# Designing a minibinder against a Gilvimarinus integrating conjugative element protein

A lone tryptophan, in the company of several phenylalanines, marks the site on our target, an integrating conjugative element protein from Gilvimarinus. Every structure and outcome we discuss is computed, and none is measured.

Here is the target: MKRIATLLIALLCQETLGQSPETIADFGGNPFLKTPEIKLTPPRRDAYLNDHFPVHTPSMSPGRIRGGDLPLPHETAKLHPSFFVMGYDNYSVQWVSAHKQKLVEASAKGFVVNVESAAQLQQLRSILKPLTLIAAPGSSFTELWGVQHYPFFVHQGVLTQ

And here is our starting binder, of 63 residues: MASAEKFERDLREFFAFFAELIRRVRDTPDDPERRRKLRRDLLDMLIEFIEVMAEEAAEAAEQ

Folding the sequences together gives this model.
């Protein structure tokens, strides 16, 4: 299905390029189709050096989560993917390293919610191979679930530390 | 080929997950600016997820 995703991206780019250069229909209100802000070039190296960093999540910090396992809301999220959340700190690295086999076996994707640069993210990727790490802000985790600390693992709709 | 199936499955699961999170943010307290920021953060997460997954699928296909 890689071909289908590639074709869709290519078609959208061609249709965008067909527009008049001096007039911007406010189609640019859709960030997916916004030409100047969406780069389809080799994404990992160039994107991380652009305006993506720093990634900050002020509502979250490293620390212990009390109260045991937290079932996340609802059966409408029956396809809850397996993922974990971490930052660029020793507590996160130690926890993820200690749980690495479990995270790999679950195919869990890691969201790095506080990290200052592409170099820091690359350092985490080197230490934590072969886990997949994605740098992005995690403010929604606090807003929706009340969680203020990482690291944690979400699996089958349950948040655990 | 196994990489393509894994990519599609992960993409489908995370799209459903992100759609659920975006919908729930619409139901949060009534500060429109906070809702907008949360939606932008979720969109950033989705975009970065797609880029990383596409790169991993491409690397696996080379093996």
């Amino acid at each position: 299905m890689k071909r289908i995703a590639t074709l869709l991206i290519a078609l959208l780019c061609q249709e965008t390029l067909g527009q008049s250069p001096e007039t911007i229909a406010d189609f640019g209100g859709n960030p997916f189709l916004k030409t100047p802000e969406i780069k389809l070039t080799p994404p990992r190296r160039d994107a991380y050096l652009n305006d993506h960093f720093p990634v900050h999540t002020p509502s979250m910090s490293p620390g212990r989560i009390r109260g045991g396992d937290l079932p996340l809301p609802h059966e409408t999220a029956k396809l809850h993917p397996s993922f974990f959340v971490m930052g660029y700190d020793n507590y996160s690295v130690q926890w993820v390293s200690a749980h690495k086999q479990k995270l790999v076996e679950a195919s869990a994707k890691g969201f790095v919610v506080n990290v200052e640069s592409a170099a820091q993210l690359q350092q985490l990727r080197s230490i934590l191979k072969p886990l997949t790490l994605i740098a992005a802000p995690g403010s929604s985790f606090t807003e929706l679930w009340g969680v203020q600390h990482y690291p944690f693992f979400v699996h089958q709709g349950v948040l655990t530390q | 080929m196994a990489s393509a199936e894994k990519f599609e499955r992960d993409l489908r699961e995370f799209f459903a997950f992100f759609a659920e999170l975006i919908r729930r943010v619409r139901d949060t307290p009534d500060d429109p600016e906070r809702r907008r920021k949360l939606r932008r953060d979720l969109l950033d997460m989705l975009i970065e997820f797609i880029e990383v997954m596409a790169e991993e699928a491409a690397e696996a296909a080379e093996q």

The binder's first helix lays Phe14, Phe17 and Phe18 across a patch formed by target Phe83, Phe111 and that tryptophan, Trp145. Its second helix follows the target from Thr132 to Glu143. Each round mutates the current lead, the best binder so far.

Round 1. We begin with F17I, L38A, D41I and E55R. Binder Phe17 rests against target Pro81, Phe83 and Trp145, while Leu38 and Asp41 meet the stretch around target Ser139, and Glu55 is free. The variant is predicted to bind far worse. It has no reliable placement, so we can only suspect that shrinking two hydrophobic side chains removes important packing.

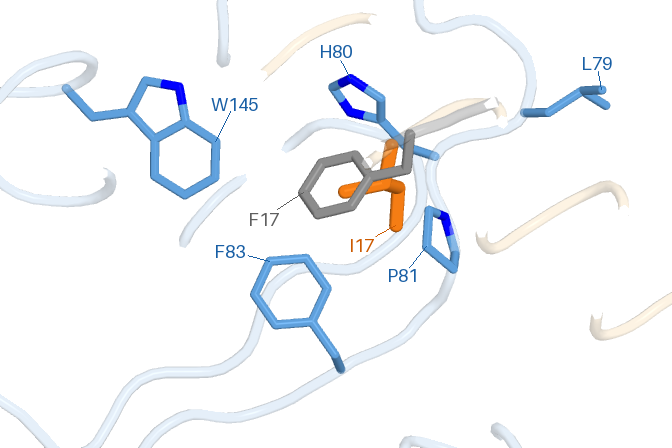
F17I, overlaid on the earlier pose near target Pro81, Phe83 and Trp145, with the old side chain gray, the new orange and target residues blue. The close-ups each come from a single predicted structure, whose polar contacts are dashed; the text counts only contacts that most of the models share.

Round 2. Next come T28L and F49L. Binder Thr28 touches target Glu143, and Phe49 touches target Ile134. The pair is predicted to boost binding, and both mutations enter the current lead. Leu28 meets target Leu144, and Leu49 spans target Lys109 and Ile134. Better hydrophobic fit is plausible, though we cannot divide the credit.

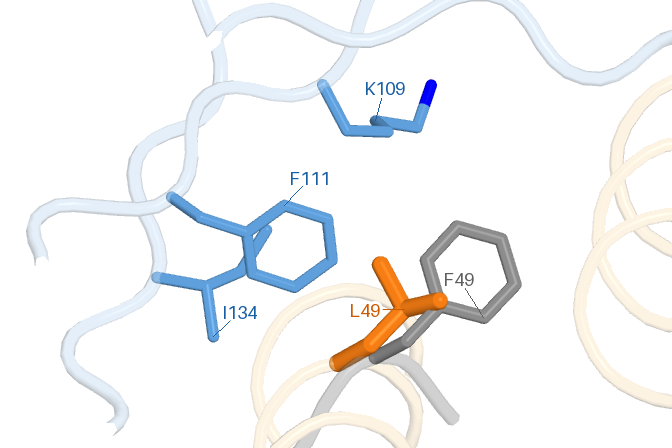
F49L beside target Lys109, Phe111 and Ile134.

Round 3. Consider R24E, L28Q, D41E and E56T. Binder Arg24 grazes the target, while Leu28, Asp41 and Glu56 contact target Leu144, Pro137 and Thr132 respectively. This set is computed to be unfavorable. Glu41 gains hydrogen bonds to target Ser139 and Ser140, but Gln28 loosens and Thr56 loses contact, which may outweigh the gain.

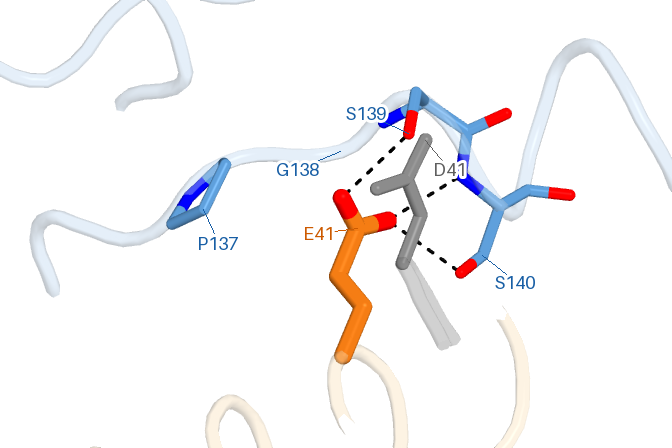
D41E along target Pro137 to Ser140.

Round 4. Now take L11R and F14Y. Binder Leu11 brushes target Leu8, and Phe14 nestles among target Pro81, Phe83, Lys109 and Phe111. Together they are predicted to diminish binding. Tyr14 hydrogen-bonds to the backbone of target Ser82 but leaves both aromatic rings, and Arg11 finds no partner. Either mutation could be responsible.

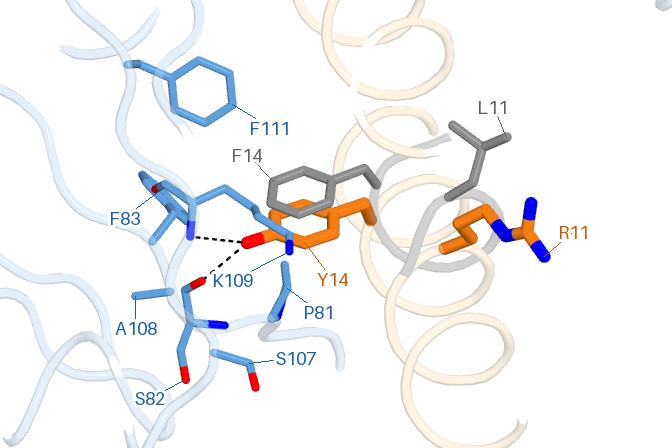
F14Y and L11R, with target Ser82, Phe83, Lys109 and Phe111.

Round 5. Here we have E13M, L43R, L46F and E51R. Binder Glu13 skims target His80 and Pro81, Leu43 skims target Arg45, and the others lack steady contacts. The result is predicted to bind better, so all four join the current lead. Met13 settles against target His80 and Pro81, while Arg51 lies against target Tyr48 and hydrogen-bonds to it. Either contact may help by extending the interface.

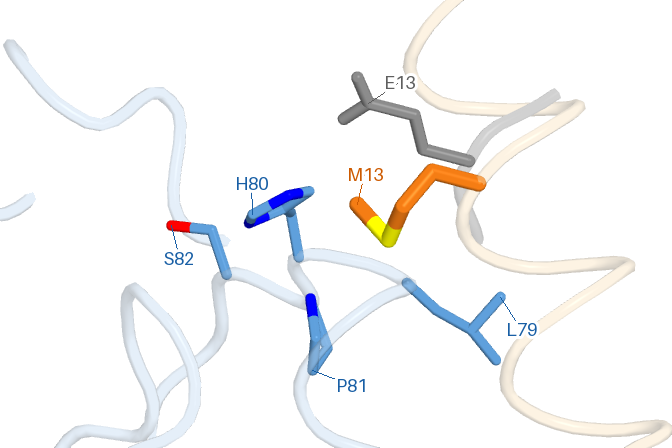
E13M near target Leu79, His80 and Pro81.

Round 6. We turn to A2M, E20R, L42I and I50V. Binder Glu20 lies against target Glu75, Thr76 and Leu79, and Leu42 against target Ser140; the other two are free. Predicted binding hardly moves, and the current lead stays. Arg20 loosens while Val50 reaches target Ile9, perhaps an even trade.

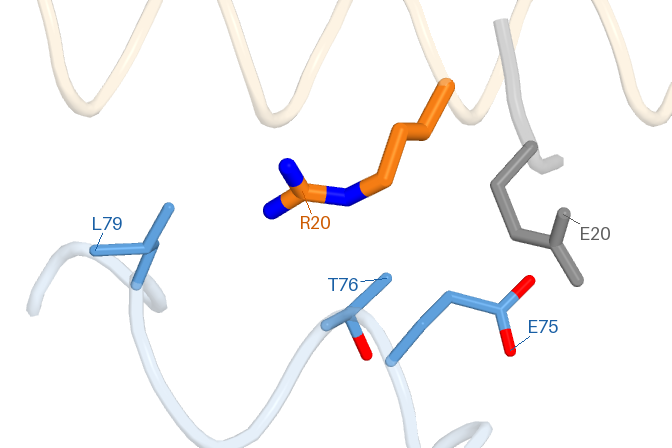
E20R beside target Glu75, Thr76 and Leu79.

Round 7. What about L21W, V25L, D30H and A61W? Binder Leu21 and Val25 share target Leu144, with Leu21 also on target Trp145. Asp30 sits near target Glu143, and Ala61 is free. The combination is computed to be strongly unfavorable. Trp21 reaches further, to target Ser140 and Phe141, but the binder shifts and its Phe18 leaves target Phe111. The extra bulk may pry neighboring contacts apart.

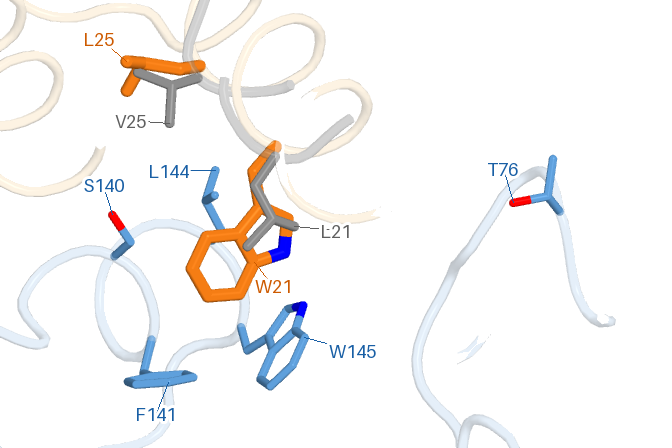
L21W and V25L, with target Phe141, Leu144 and Trp145.

Round 8. This round brings F14M, L21I, D30L and I47P. Binder Phe14 contacts target Phe83, Lys109 and Phe111, Leu21 and Asp30 sit as just described, and Ile47 is free. These are predicted to diminish binding sharply. Met14 retains only target Phe111, and proline probably disturbs the second helix, since it cannot donate a backbone hydrogen bond.

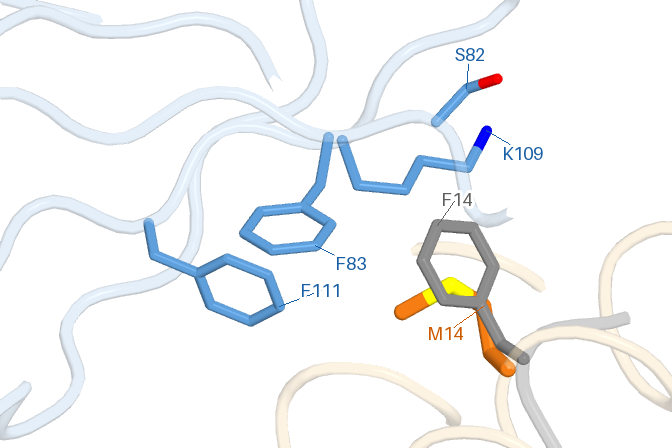
F14M among target Phe83, Lys109 and Phe111.

Round 9. Next are E8K, M45K, E48G and A60L. Binder Met45 sits against target Phe111, Ala136 and Phe141, and Glu48 engages target Tyr48, His52 and Ile134. The others touch little or nothing. This design is predicted to bind much worse. Lys45 finds hydrogen bonds, but a charge in such oily surroundings is probably costly. Gly48 gives up nearly all contact and may weaken the helix.

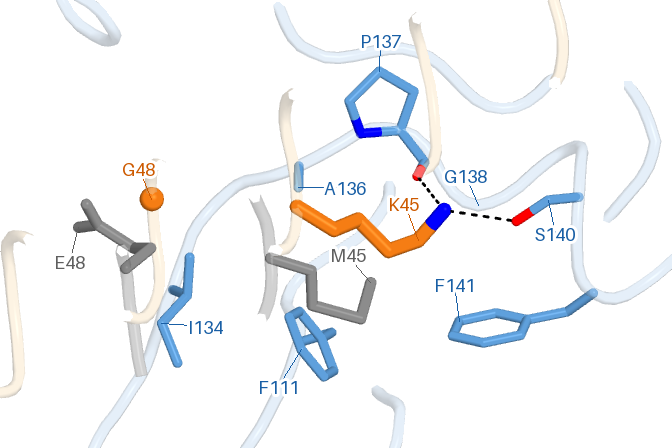
M45K and E48G, with target Phe111, Ile134 and Phe141.

Round 10. Now we have A4I, E8M, M13L and D30N. Binder Ala4 and Glu8 lie by the target's amino terminus, Met13 on target His80 and Pro81, and Asp30 near target Glu143. The computed effect is neutral, and none is kept. Leu13 holds only target Pro81, while Asn30 replaces a like-charge pairing with a hydrogen bond, possibly compensating.

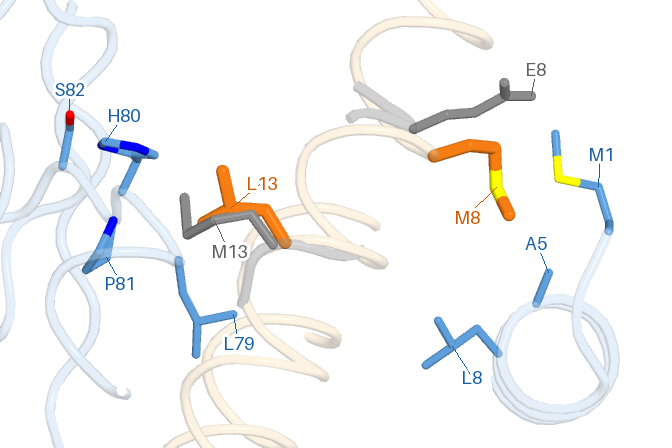
M13L and E8M, with target Leu8, His80 and Pro81.

Round 11. Two aspartates change in D10W and D41L. Binder Asp10 forms a salt bridge with target Lys109, and Asp41 grazes target Pro137 and Ser140. The pair is computed to be highly unfavorable. The binder adopts a different pose, with neither new residue in steady contact. These polar positions may help orient it.

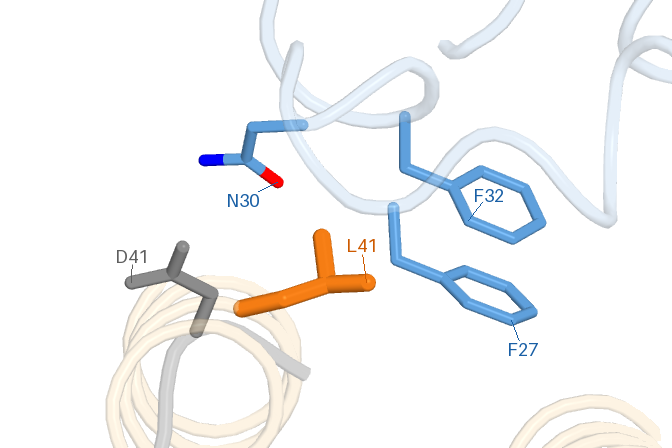
D41L, with the earlier binder overlaid on the new pose, near target Phe27, Asn30 and Phe32.

Round 12. Take L28F, M45F, L49F and A60S. Binder Leu28 covers target Glu143 and Leu144, Met45 meets target Phe111, Ala136 and Phe141, Leu49 touches target Lys109 and Ile134, and Ala60 is free. Far worse binding is predicted. The new rings all make contact, yet binder Phe18 leaves target Phe111 and Leu21 leaves target Trp145, which suggests crowding.

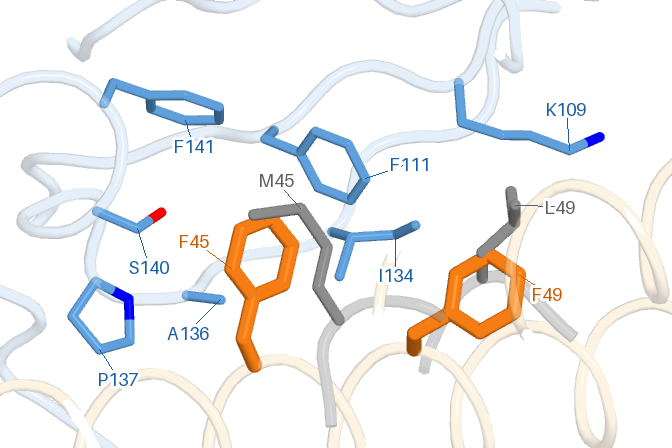
M45F and L49F, with target Phe111, Ile134 and Phe141.

Round 13. We move to E8P and A54E. Binder Glu8 brushes target Ile4 and Leu8, and Ala54 touches target Ile9. Binding is predicted to stay about level, so the current lead stands. The salt bridge from binder Asp10 disappears while Phe15 gains target Leu8, Leu11 and Leu12, perhaps balancing the loss.

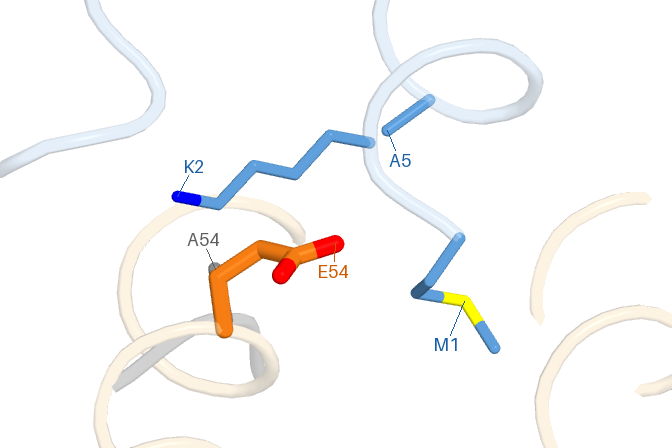
A54E, with the earlier binder overlaid on the new pose, near target Met1, Lys2 and Ala5.

Round 14. Here F14Y accompanies E20D, R34K and E48R. Binder Phe14 occupies the aromatic patch, Glu20 adjoins target Thr76, Arg34 pairs with target Glu143, and Glu48 bonds to target Tyr48. The set is computed to make little difference and is left behind. Lys34 preserves the salt bridge, while Tyr14, Asp20 and Arg48 hydrogen-bond to target Ser82, Thr76 and Ala135 respectively, which may offset lost packing.

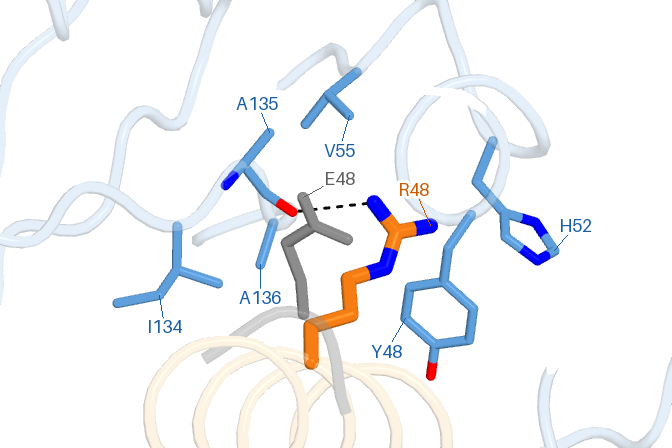
E48R near target Tyr48, His52 and Ala135.

Round 15. Consider R24A, R36A, L42I and A61L. Binder Arg24 contacts target Pro73 and Thr76, Leu42 touches target Ser140, and the others are free. Predicted binding is essentially unchanged, and we keep the current lead. Ala24 finds target Leu144, and Ile42 keeps its partner, so these positions appear tolerant.

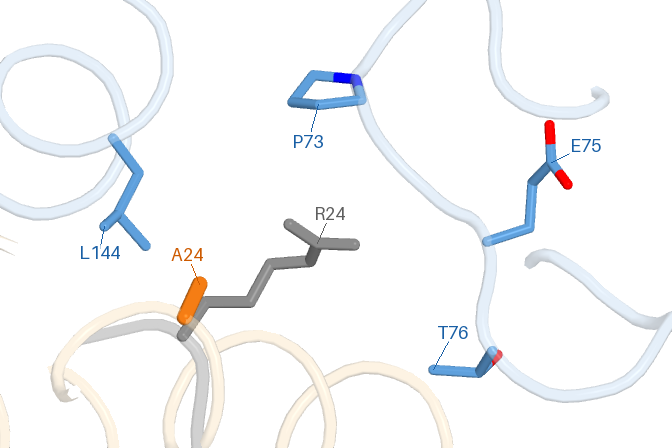
R24A among target Pro73, Thr76 and Leu144.

Round 16. Now come M13W and R34N. Binder Met13 rests on target His80 and Pro81, and Arg34 pairs with target Glu143. The mutations are predicted to diminish binding. Trp13 makes no lasting contact, and the salt bridges to target Glu143 and Lys109 vanish. Tryptophan may be too large here, and asparagine lacks the charge to replace arginine.

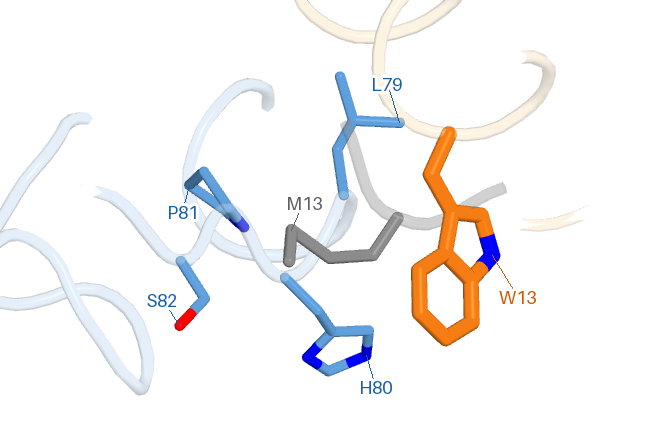
M13W beside target Leu79, His80 and Pro81.

Round 17. We pair M1Q with F14Y. Binder Met1 only grazes the target, while Phe14 contacts target Phe83, Lys109 and Phe111. The computed result is a tie, and the current lead remains. Tyr14 again exchanges aromatic packing for a bond to the backbone of target Ser82. That trade looks roughly even, pointing to L11R or the earlier background for the loss in round 4.

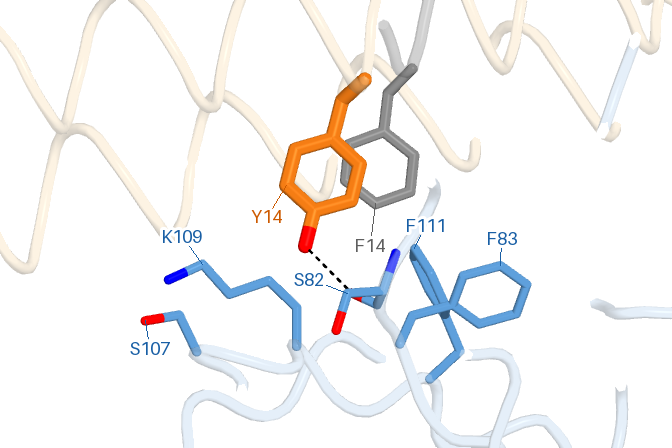
F14Y among target Ser82, Phe83, Lys109 and Phe111.

Round 18. Take L42Y and V52T. Binder Leu42 touches target Ser140, and Val52 touches target Ile134. This variant is predicted to bind far worse. Thr52 keeps its partner, but Tyr42 has none. Tyrosine may not fit, and threonine brings a hydroxyl to a hydrophobic contact; we cannot separate the two effects.

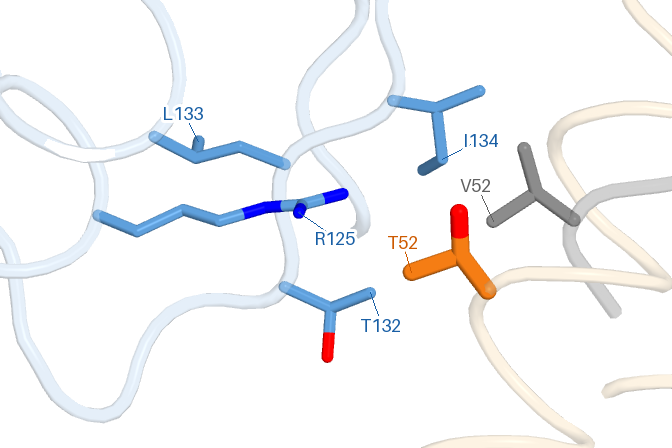
V52T near target Thr132 and Ile134.

Our best design is therefore the one from round 5, carrying E13M, T28L, L43R, L46F, F49L and E51R. It is predicted to bind better than the start, with a confidently modelled interface.

Here is its sequence: MASAEKFERDLRMFFAFFAELIRRVRDLPDDPERRRKLRRDLRDMFIELIRVMAEEAAEAAEQ

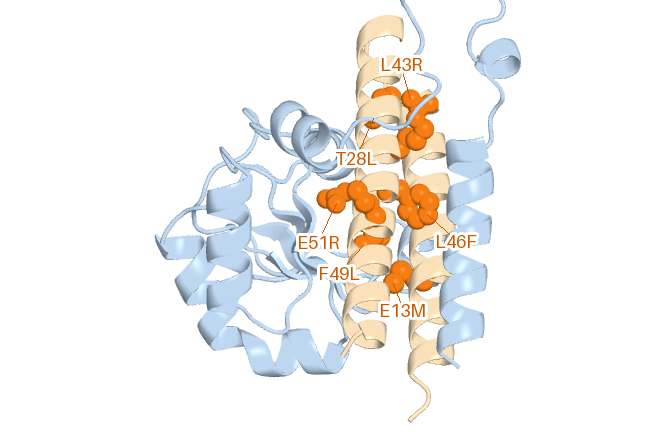
The final complex, with the target pale blue, the binder pale orange and side chains that differ from the start as orange spheres.

So what does this target want? The predictions favor a hydrophobic center of well-matched sizes: aromatic rings at binder positions 14, 17 and 18, leucine at 21 and methionine at 45, facing target Phe83, Phe111, Phe141 and Trp145. Around it they favor moderate nonpolar side chains at binder positions 13, 25, 28, 38, 42, 49 and 52. At the rim, they favor binder Asp10 opposite target Lys109, a positive residue at 34 opposite target Glu143, and hydrogen-bonding partners for target Tyr48 and Thr132.

Because the mutations come in groups, the cautions are inferences. The predictions argue against extra bulk at binder positions 13, 21, 42 and 45, a charge at 45, hydrophobic replacements for Asp10 and Asp41, and proline or glycine in the middle of the second helix.